Q: The target is an HTH luxR-type domain-containing protein from Streptosporangiaceae, possibly just one domain of it: MSFSEVVARSEVARSEVVRKELDIERAGLTDDELLLLAELAKGVTVDRVGRRLDVSGRTVRRRLRGICDRIGVATAIEAVAWAARRRLI

The starting binder is a nanobody, numbered sequentially along its chain: EVQLVESGGGLVQPGGSLRLSCAASGRTFSIHTVGWFRQAPGQEREFVALISWSGSITDYSDSAKGRFTISRDNAKNTVYLQMNSLKPEDTGVYFCAAERRSPGLSDYWGQGTQVTVSS

Predicted starting complex, target first:
Amino acid sequence: MSFSEVVARSEVARSEVVRKELDIERAGLTDDELLLLAELAKGVTVDRVGRRLDVSGRTVRRRLRGICDRIGVATAIEAVAWAARRRLI
Amino acid sequence: EVQLVESGGGLVQPGGSLRLSCAASGRTFSIHTVGWFRQAPGQEREFVALISWSGSITDYSDSAKGRFTISRDNAKNTVYLQMNSLKPEDTGVYFCAAERRSPGLSDYWGQGTQVTVSS
Repeated sequence: MSFSEVVARSEVARSEVVRKELDIERAGLTDDELLLLAELAKGVTVDRVGRRLDVSGRTVRRRLRGICDRIGVATAIEAVAWAARRRLI
Repeated sequence: EVQLVESGGGLVQPGGSLRLSCAASGRTFSIHTVGWFRQAPGQEREFVALISWSGSITDYSDSAKGRFTISRDNAKNTVYLQMNSLKPEDTGVYFCAAERRSPGLSDYWGQGTQVTVSS
């Protein structure tokens, strides 16, 4: 049984509220998206991030644009700063 | 590939206290919501407490509320469960788990630490 299933079994209505709050805290970003930002925070190039995540540099740039749009910033460095200020990375 | 290792379990008298630790290895930072769960023999695993990765959101089961406190230290990749006013009903194996927010991937679960509350 998964983490979410055990939590939901104990308090169904409350678990949905808590789930929404958890999603808002991360702006809905997935683990992979946050890992992408964490790698960028190390100061490595987009292409090196792609090699570390086993995706193309084009895929990294596409995902980064999606992240920026979702959290309301224009640039990768702003997204990294946003995540760091919230202690997401 | 995150491995979770629980510690701090043991035998304690009713009314006593224990502090459980959940240490993560394999990654240098924690990005996961972490929960504590427990299982008594012959029963299903039940939720005890959870904490968001920033620590700003916590939730507790009705049985834990007021007695247990969950906290985390992300610099140490560790989550704690402070258990006060322990009762025999709290006896069981305590597991920590880190929720994965990636489609198709299973959560990370620890091996568990035994907590026994008896006179």

How does it sit on the target?

A: Every structure and binding effect here is a computed prediction, with no laboratory measurement behind it. The binder's Thr33, Phe37, Ala97, Glu99 and Asp107 gather around target Phe3, while its Phe37, Phe47 and Leu50 cover target Val7. In the CDR2 loop, Ser52, Ser54 and Ser56 hydrogen-bond to target Glu25. Salt bridges join binder Glu44 to target Arg9, binder Asp59 to target Arg14, and binder Arg101 to target Asp23. Each round changes the best binder so far, called the parent, and is judged against it.

Q: Ser54 is one of those serines bonded to target Glu25. Assume p.Ser54Leu is introduced. Is binding predicted to drop?

A: Yes, it's predicted to drop, and the parent stays. The variant cannot be placed reliably on the target. Leucine has no hydroxyl to offer the carboxylate, which probably explains the loss.

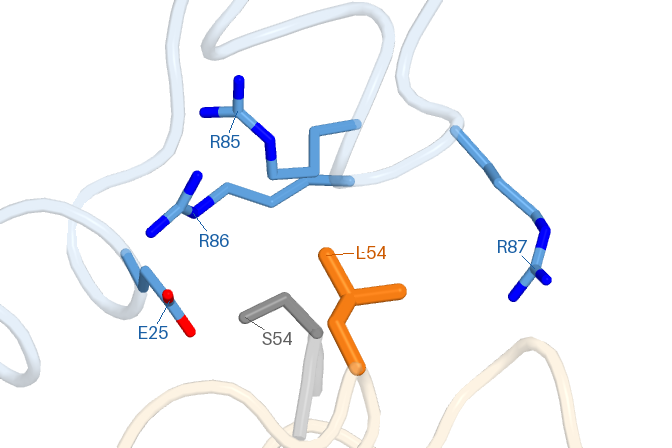
The p.Ser54Leu change near target Glu25 and Arg86, with the old side chain gray, the new one orange and target residues blue. Throughout, dashed lines are the polar contacts of just the one model drawn; a bond that most other predictions lack is treated as absent in the text.

Q: In CDR1, His32 grazes target Asp31 and Val34 grazes target Phe3. In CDR2, Ile57 rests against target Glu21, Leu22 and Glu25. What are p.His32Ile, p.Val34Met and p.Ile57Leu together likely to do to binding?

A: Likely diminish it, so the set is dropped. No dependable binding arrangement emerges. Leucine's different branching might fit the target helix less well, but the blame cannot be assigned to any one change.

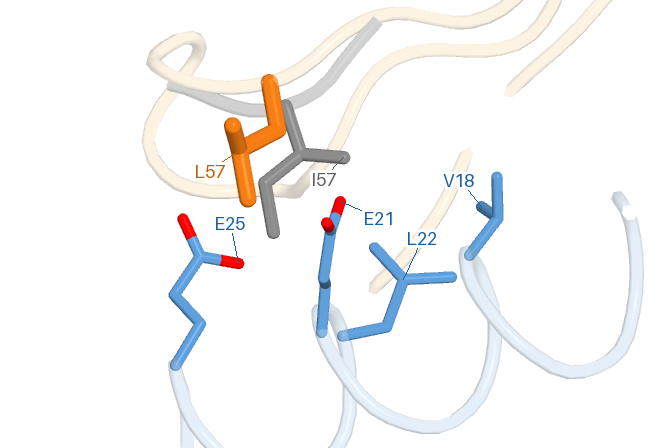
The p.Ile57Leu change, overlaid on the parent's pose beside target Glu21, Leu22 and Glu25.

Q: Ile31 in CDR1 touches target Asp31, and its backbone hydrogen-bonds to target Arg26. Val34 brushes target Phe3, and Ser102 in CDR3 brushes target Asp31 and Asp32. Up, down or flat: how do p.Ile31Tyr, p.Val34Met and p.Ser102Gly together affect predicted binding?

A: Up, and this becomes the parent. Tyr31 lies against target Asp31, Leu34 and Leu88, while Met34 and Gly102 hardly engage. Elsewhere, Phe47 picks up target Val6, and Trp53 gains a hydrogen bond to target Glu25 and contact with target Arg86. A large ring reaching hydrophobic leucines is a plausible cause, though this round doesn't isolate it.

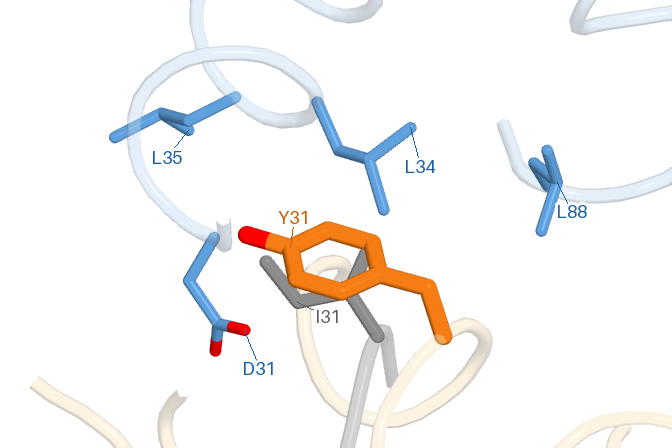
The p.Ile31Tyr change among target Asp31, Leu34, Leu35 and Leu88.

Q: Leu105 in CDR3 leans on target Asp32. A basic question: what does p.Leu105Asp do to predicted affinity?

A: Reduces it, so leucine stays. The variant's placement is uncertain, but a carboxylate beside target Asp32 would be expected to repel it.

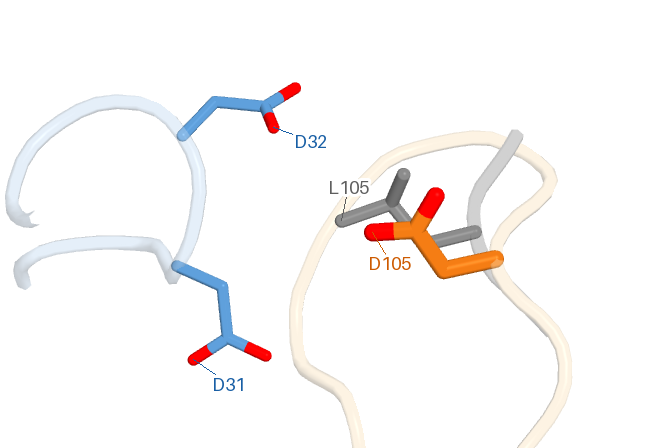
The p.Leu105Asp change beside target Asp31 and Asp32.

Q: Ser30 in CDR1 only just reaches target Arg87. Is the p.Ser30Leu variant predicted to bind more tightly than the parent?

A: No, about as tightly, and the parent is kept. Leu30 finds no lasting partner, and Tyr31 loses contact with target Asp31 and Leu34. The contacts don't explain why those losses cost so little.

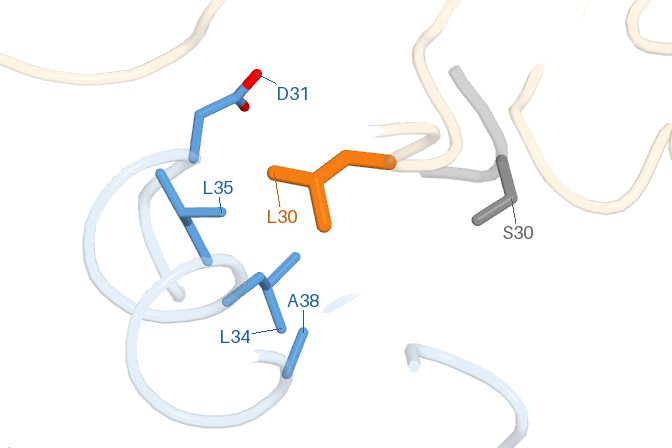
The p.Ser30Leu change with target Asp31, Leu34, Leu35 and Ala38, the parent overlaid on the variant's pose.

Q: Back to Leu105, against target Asp32. Assume p.Leu105Tyr is introduced. Is binding predicted to drop?

A: Yes, it's predicted to drop sharply, and the change is discarded. There is no trustworthy model of the complex, but a rigid aromatic ring may be too bulky for this spot.

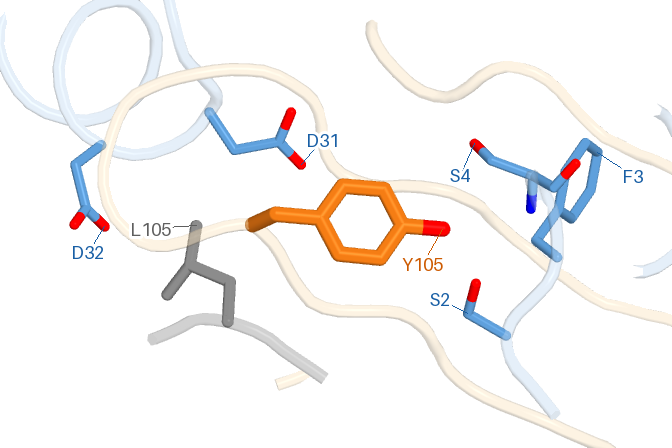
The p.Leu105Tyr change, overlaid on the parent's pose near target Phe3, Asp31 and Asp32.

Q: Trp53 in CDR2 hydrogen-bonds to target Glu25 and lies against it and target Arg86, Arg87 and Leu88. What's p.Trp53Tyr likely to do to binding?

A: Likely enhance it, and Tyr53 joins the parent. It still touches target Glu25 and Leu88, but now hydrogen-bonds to the backbone of target Arg86. The smaller ring seems to preserve the useful packing while finding a better-placed polar partner.

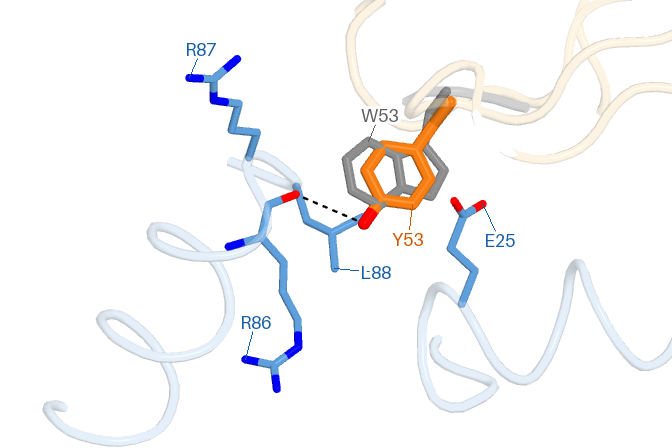
The p.Trp53Tyr change among target Glu25, Arg86, Arg87 and Leu88.

Q: Arg27 in CDR1 has no consistent partner. Tyr31 touches target Asp31, Leu34 and Leu88, with its backbone bonded to target Arg26. Glu99 in CDR3 touches target Phe3, hydrogen-bonds to target Ser4 and forms a salt bridge with target Arg19. Up, down or flat: where does predicted binding go with p.Arg27Gly, p.Tyr31Leu and p.Glu99Pro?

A: Far down, and none is kept. The binder has no convincing placement. Proline removes a charge and constrains the loop, leucine gives up a ring, and glycine adds flexibility; any of these could contribute.

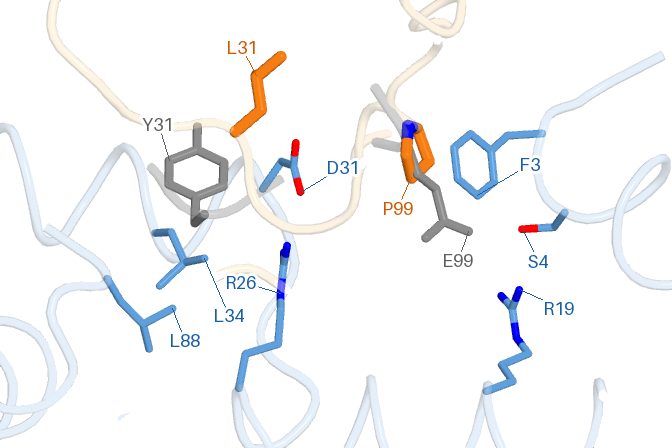
The p.Glu99Pro and p.Tyr31Leu changes, overlaid on the parent's pose near target Ser4, Arg19, Leu34 and Leu88.

Q: Take Glu99 alone, with its links to target Phe3, Ser4 and Arg19. What does p.Glu99Arg do to predicted affinity?

A: Reduces it greatly, so glutamate stays. The new contacts are uncertain, but reversing the charge presumably turns attraction to target Arg19 into repulsion.

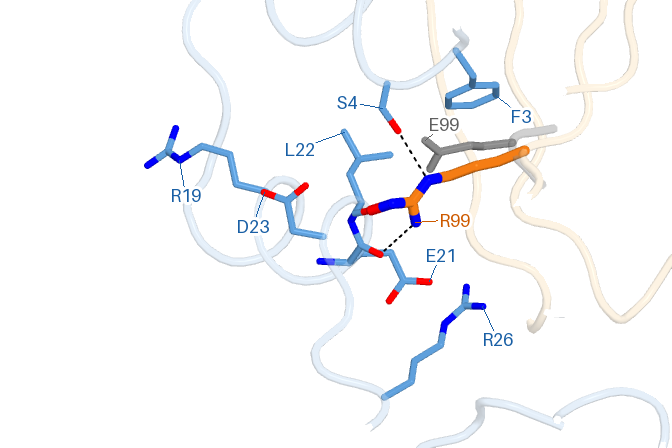
The p.Glu99Arg change near target Phe3, Ser4 and Arg19.

Q: Ile57 lies along target Glu21, Leu22 and Glu25. Is the p.Ile57Arg variant predicted to bind more tightly than the parent?

A: No, far less tightly, and the parent stands. Arg57 forms a salt bridge with target Glu21 and still touches target Leu22, but it leaves target Glu25, and Thr33 loses target Leu22. An exposed salt bridge competes with water and apparently cannot repay the loss of compact hydrophobic packing.

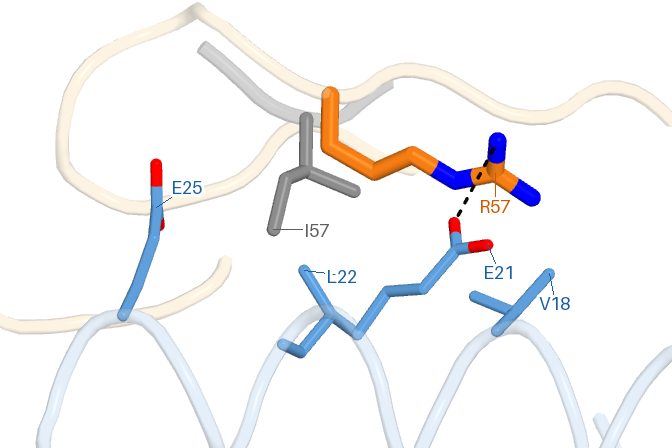
The p.Ile57Arg change beside target Val18, Glu21, Leu22 and Glu25.

Q: In the current parent, Asp59 of CDR2 touches target Val18 and sits near the like charge of target Glu11. Assume p.Asp59Met is introduced. Is binding predicted to drop?

A: No, it's predicted to rise, and Met59 is carried forward. It nestles among target Val7, Glu11, Arg14, Ser15 and Val18. Contacts also appear between Leu50 and target Phe3, Arg101 and target Arg19, and Leu105 and target Asp32. A flexible, neutral side chain probably both relieves the repulsion and fills the space between the target's valines.

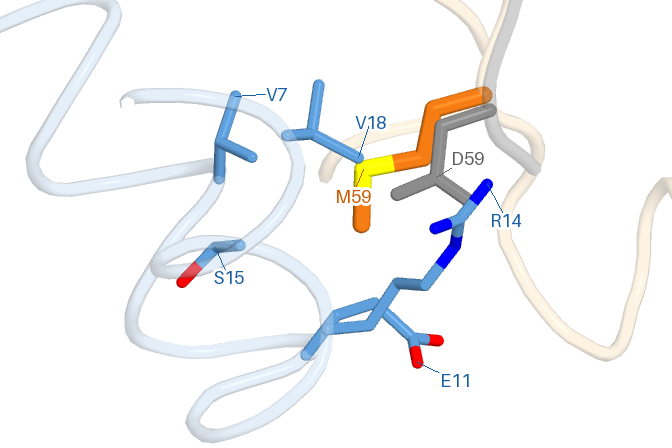
The p.Asp59Met change among target Val7, Glu11, Arg14, Ser15 and Val18.

Q: Asp107 in CDR3 touches target Phe3 and hydrogen-bonds to its backbone. What's p.Asp107Ser likely to do to binding?

A: Likely diminish it severely, so aspartate stays. No reliable pose results. Serine is shorter and uncharged, and may be unable to hold that backbone bond.

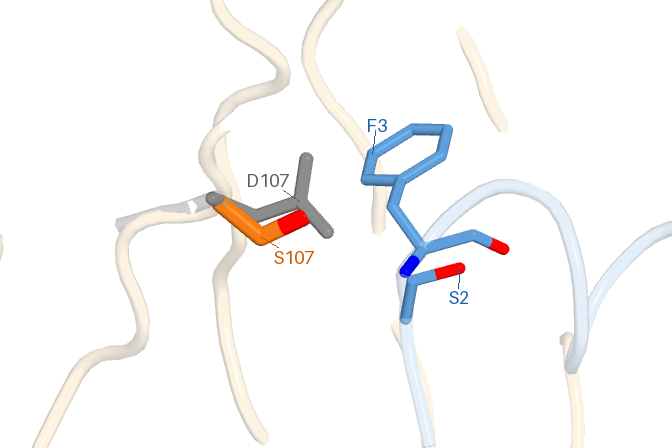
The p.Asp107Ser change, overlaid on the parent's pose beside target Ser2 and Phe3.

Q: Ser54 and Ser56 hydrogen-bond to target Glu25, and Asp107 to the backbone of target Phe3. Up, down or flat: how do p.Ser54Arg, p.Ser56Lys and p.Asp107Ser together affect predicted binding?

A: Steeply down, leaving the parent in place. The complex is too uncertain to show whether either positive charge pairs with target Glu25. Since p.Asp107Ser is very damaging alone, the lesson is only that the other changes fail to rescue it.

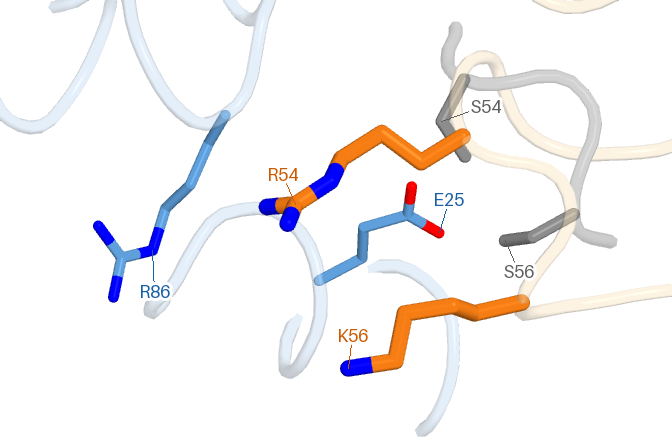
The p.Ser54Arg and p.Ser56Lys changes near target Glu25 and Arg86.

Q: Glu99 still touches target Phe3 and bonds with target Ser4 and Arg19. Put simply, what does p.Glu99Met do to predicted affinity?

A: Reduces it greatly, and the change is dropped. Met99 keeps the contact with target Phe3 but makes neither polar link. Ser30 also loses a hydrogen bond to the backbone of target Leu88, Tyr31 leaves target Asp31, and Phe47 leaves target Val6. With both neutral and positive replacements faring badly, the carboxylate itself appears to matter.

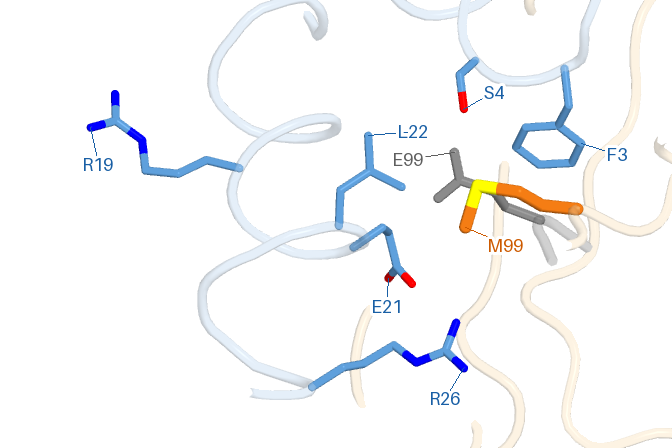
The p.Glu99Met change near target Phe3, Ser4 and Arg19.

Q: His32 now hydrogen-bonds to target Asp31. Is the p.His32Ser variant predicted to bind more tightly than the parent?

A: No, less tightly, so histidine stays. Ser32 makes that hydrogen bond too, but its neighbors shift. Tyr31 trades target Asp31 and Leu88 for target Ala38 and Ile89, Tyr53 also reaches target Ile89, and Ser30 loses its bond to target Leu88. Histidine may help position CDR1 as well as supplying a bond.

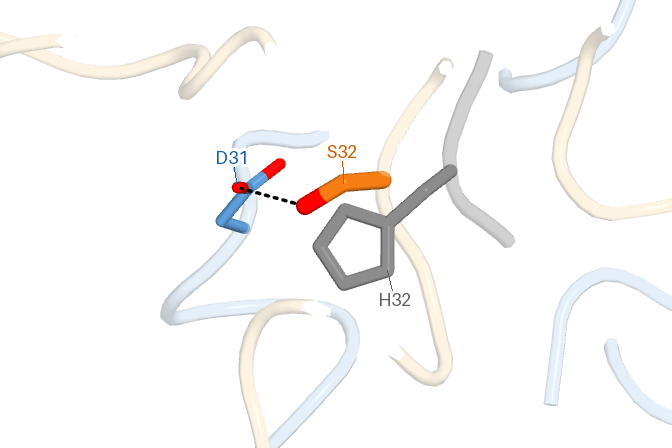
The p.His32Ser change beside target Asp31.

Q: Leu50 in CDR2 presses against target Phe3 and Val7. Assume p.Leu50Val is introduced. Is binding predicted to drop?

A: Yes, it's predicted to drop a long way, and leucine is retained. Val50 reaches target Phe3 but no longer target Val7. The shorter side chain probably leaves a gap in the hydrophobic center of the interface.

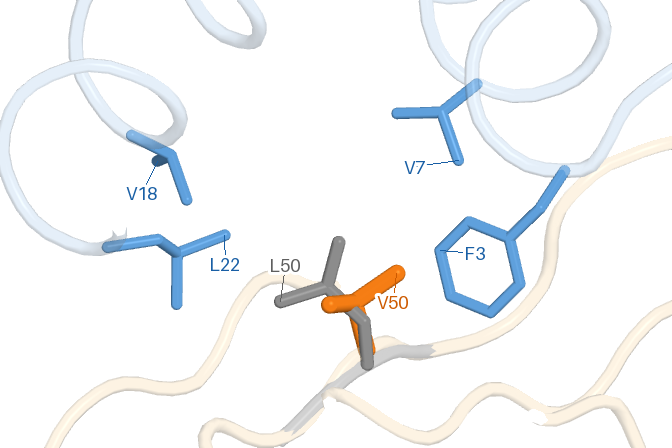
The p.Leu50Val change among target Phe3, Val7, Val18 and Leu22.

Q: Pro103 in CDR3 only skims target Thr30. What's p.Pro103Leu likely to do to binding?

A: Likely diminish it, so proline stays. Leu103 has no stable contact, and both Ser30 and Tyr31 lose their hold on target Leu88. Proline's rigidity may shape CDR3 and thereby seat the binder, though the local contacts don't establish that.

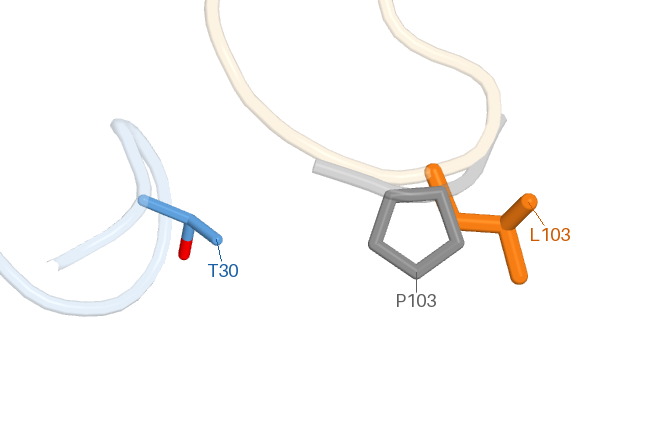
The p.Pro103Leu change near target Thr30.

Q: Leu105 rests on target Asp32. Up, down or flat: how does p.Leu105Met affect predicted binding?

A: Roughly flat, and the parent is kept. Met105 touches target Asp31 as well as Asp32, to no clear benefit. Taken with aspartate and tyrosine, this suggests the position suits a nonpolar side chain of moderate size.

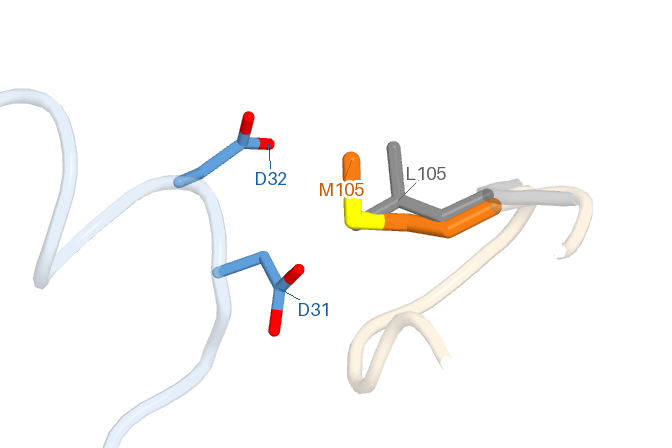
The p.Leu105Met change beside target Asp31 and Asp32.

Q: In CDR3, Ala97 and Glu99 touch target Phe3, Glu99 also bonds with target Ser4 and Arg19, and Arg100 lies against target Asp31. What do p.Ala97Ile, p.Glu99Leu and p.Arg100Tyr together do to predicted affinity?

A: Reduce it greatly, and the set is discarded. No credible arrangement is found. Losing the Glu99 carboxylate could be enough, so the effects of the other changes remain unknown.

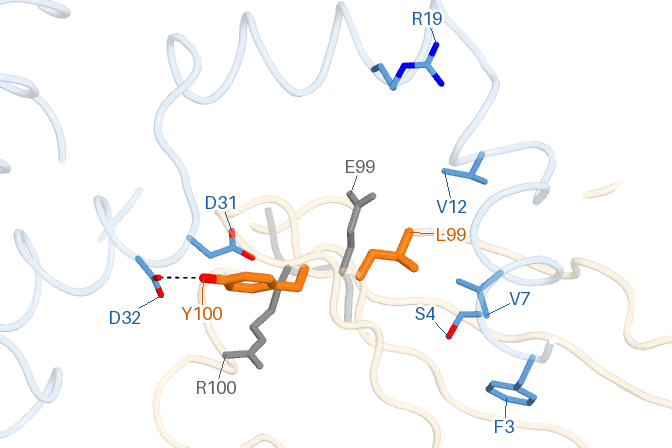
The p.Glu99Leu and p.Arg100Tyr changes near target Phe3, Ser4, Arg19 and Asp31.

Q: Which design comes out best overall?

A: The one carrying p.Ile31Tyr, p.Val34Met, p.Trp53Tyr, p.Asp59Met and p.Ser102Gly. It has a confidently modeled interface and is predicted to bind far better than the starting design: EVQLVESGGGLVQPGGSLRLSCAASGRTFSYHTMGWFRQAPGQEREFVALISYSGSITMYSDSAKGRFTISRDNAKNTVYLQMNSLKPEDTGVYFCAAERRGPGLSDYWGQGTQVTVSS

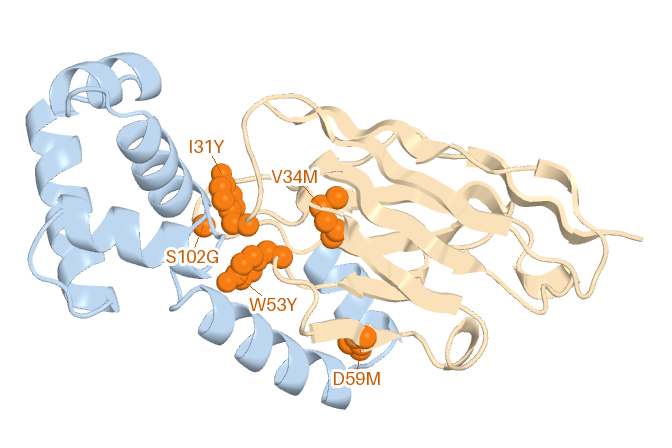
The whole final complex, with the target pale blue, the binder pale orange and side chains that differ from the start as orange spheres.

Q: What does this target want from a binder?

A: The predictions favor a well-filled hydrophobic patch over target Phe3, Val6, Val7, Val18 and Leu22. The binder supplies it with aromatic Phe37 and Phe47, a leucine's full reach at 50, compact Ile57 and flexible, uncharged Met59.

Around that patch they favor specific polar partners: Glu99 for target Ser4 and Arg19, Asp107 for the backbone of target Phe3, and the small hydroxyls of the CDR2 serines for target Glu25. Near target Leu88 they favor Tyr53 and perhaps Tyr31, whose benefit is never isolated. His32 and Pro103 seem worth keeping for loop shape, and binder position 105 accepts leucine or methionine.

In the binder, they disfavor removing the acids at 99 or 107, shortening Leu50, and placing leucine at 54, arginine at 57, or aspartate or tyrosine at 105. Even a new salt bridge can leave predicted binding weaker when it comes at the expense of close packing.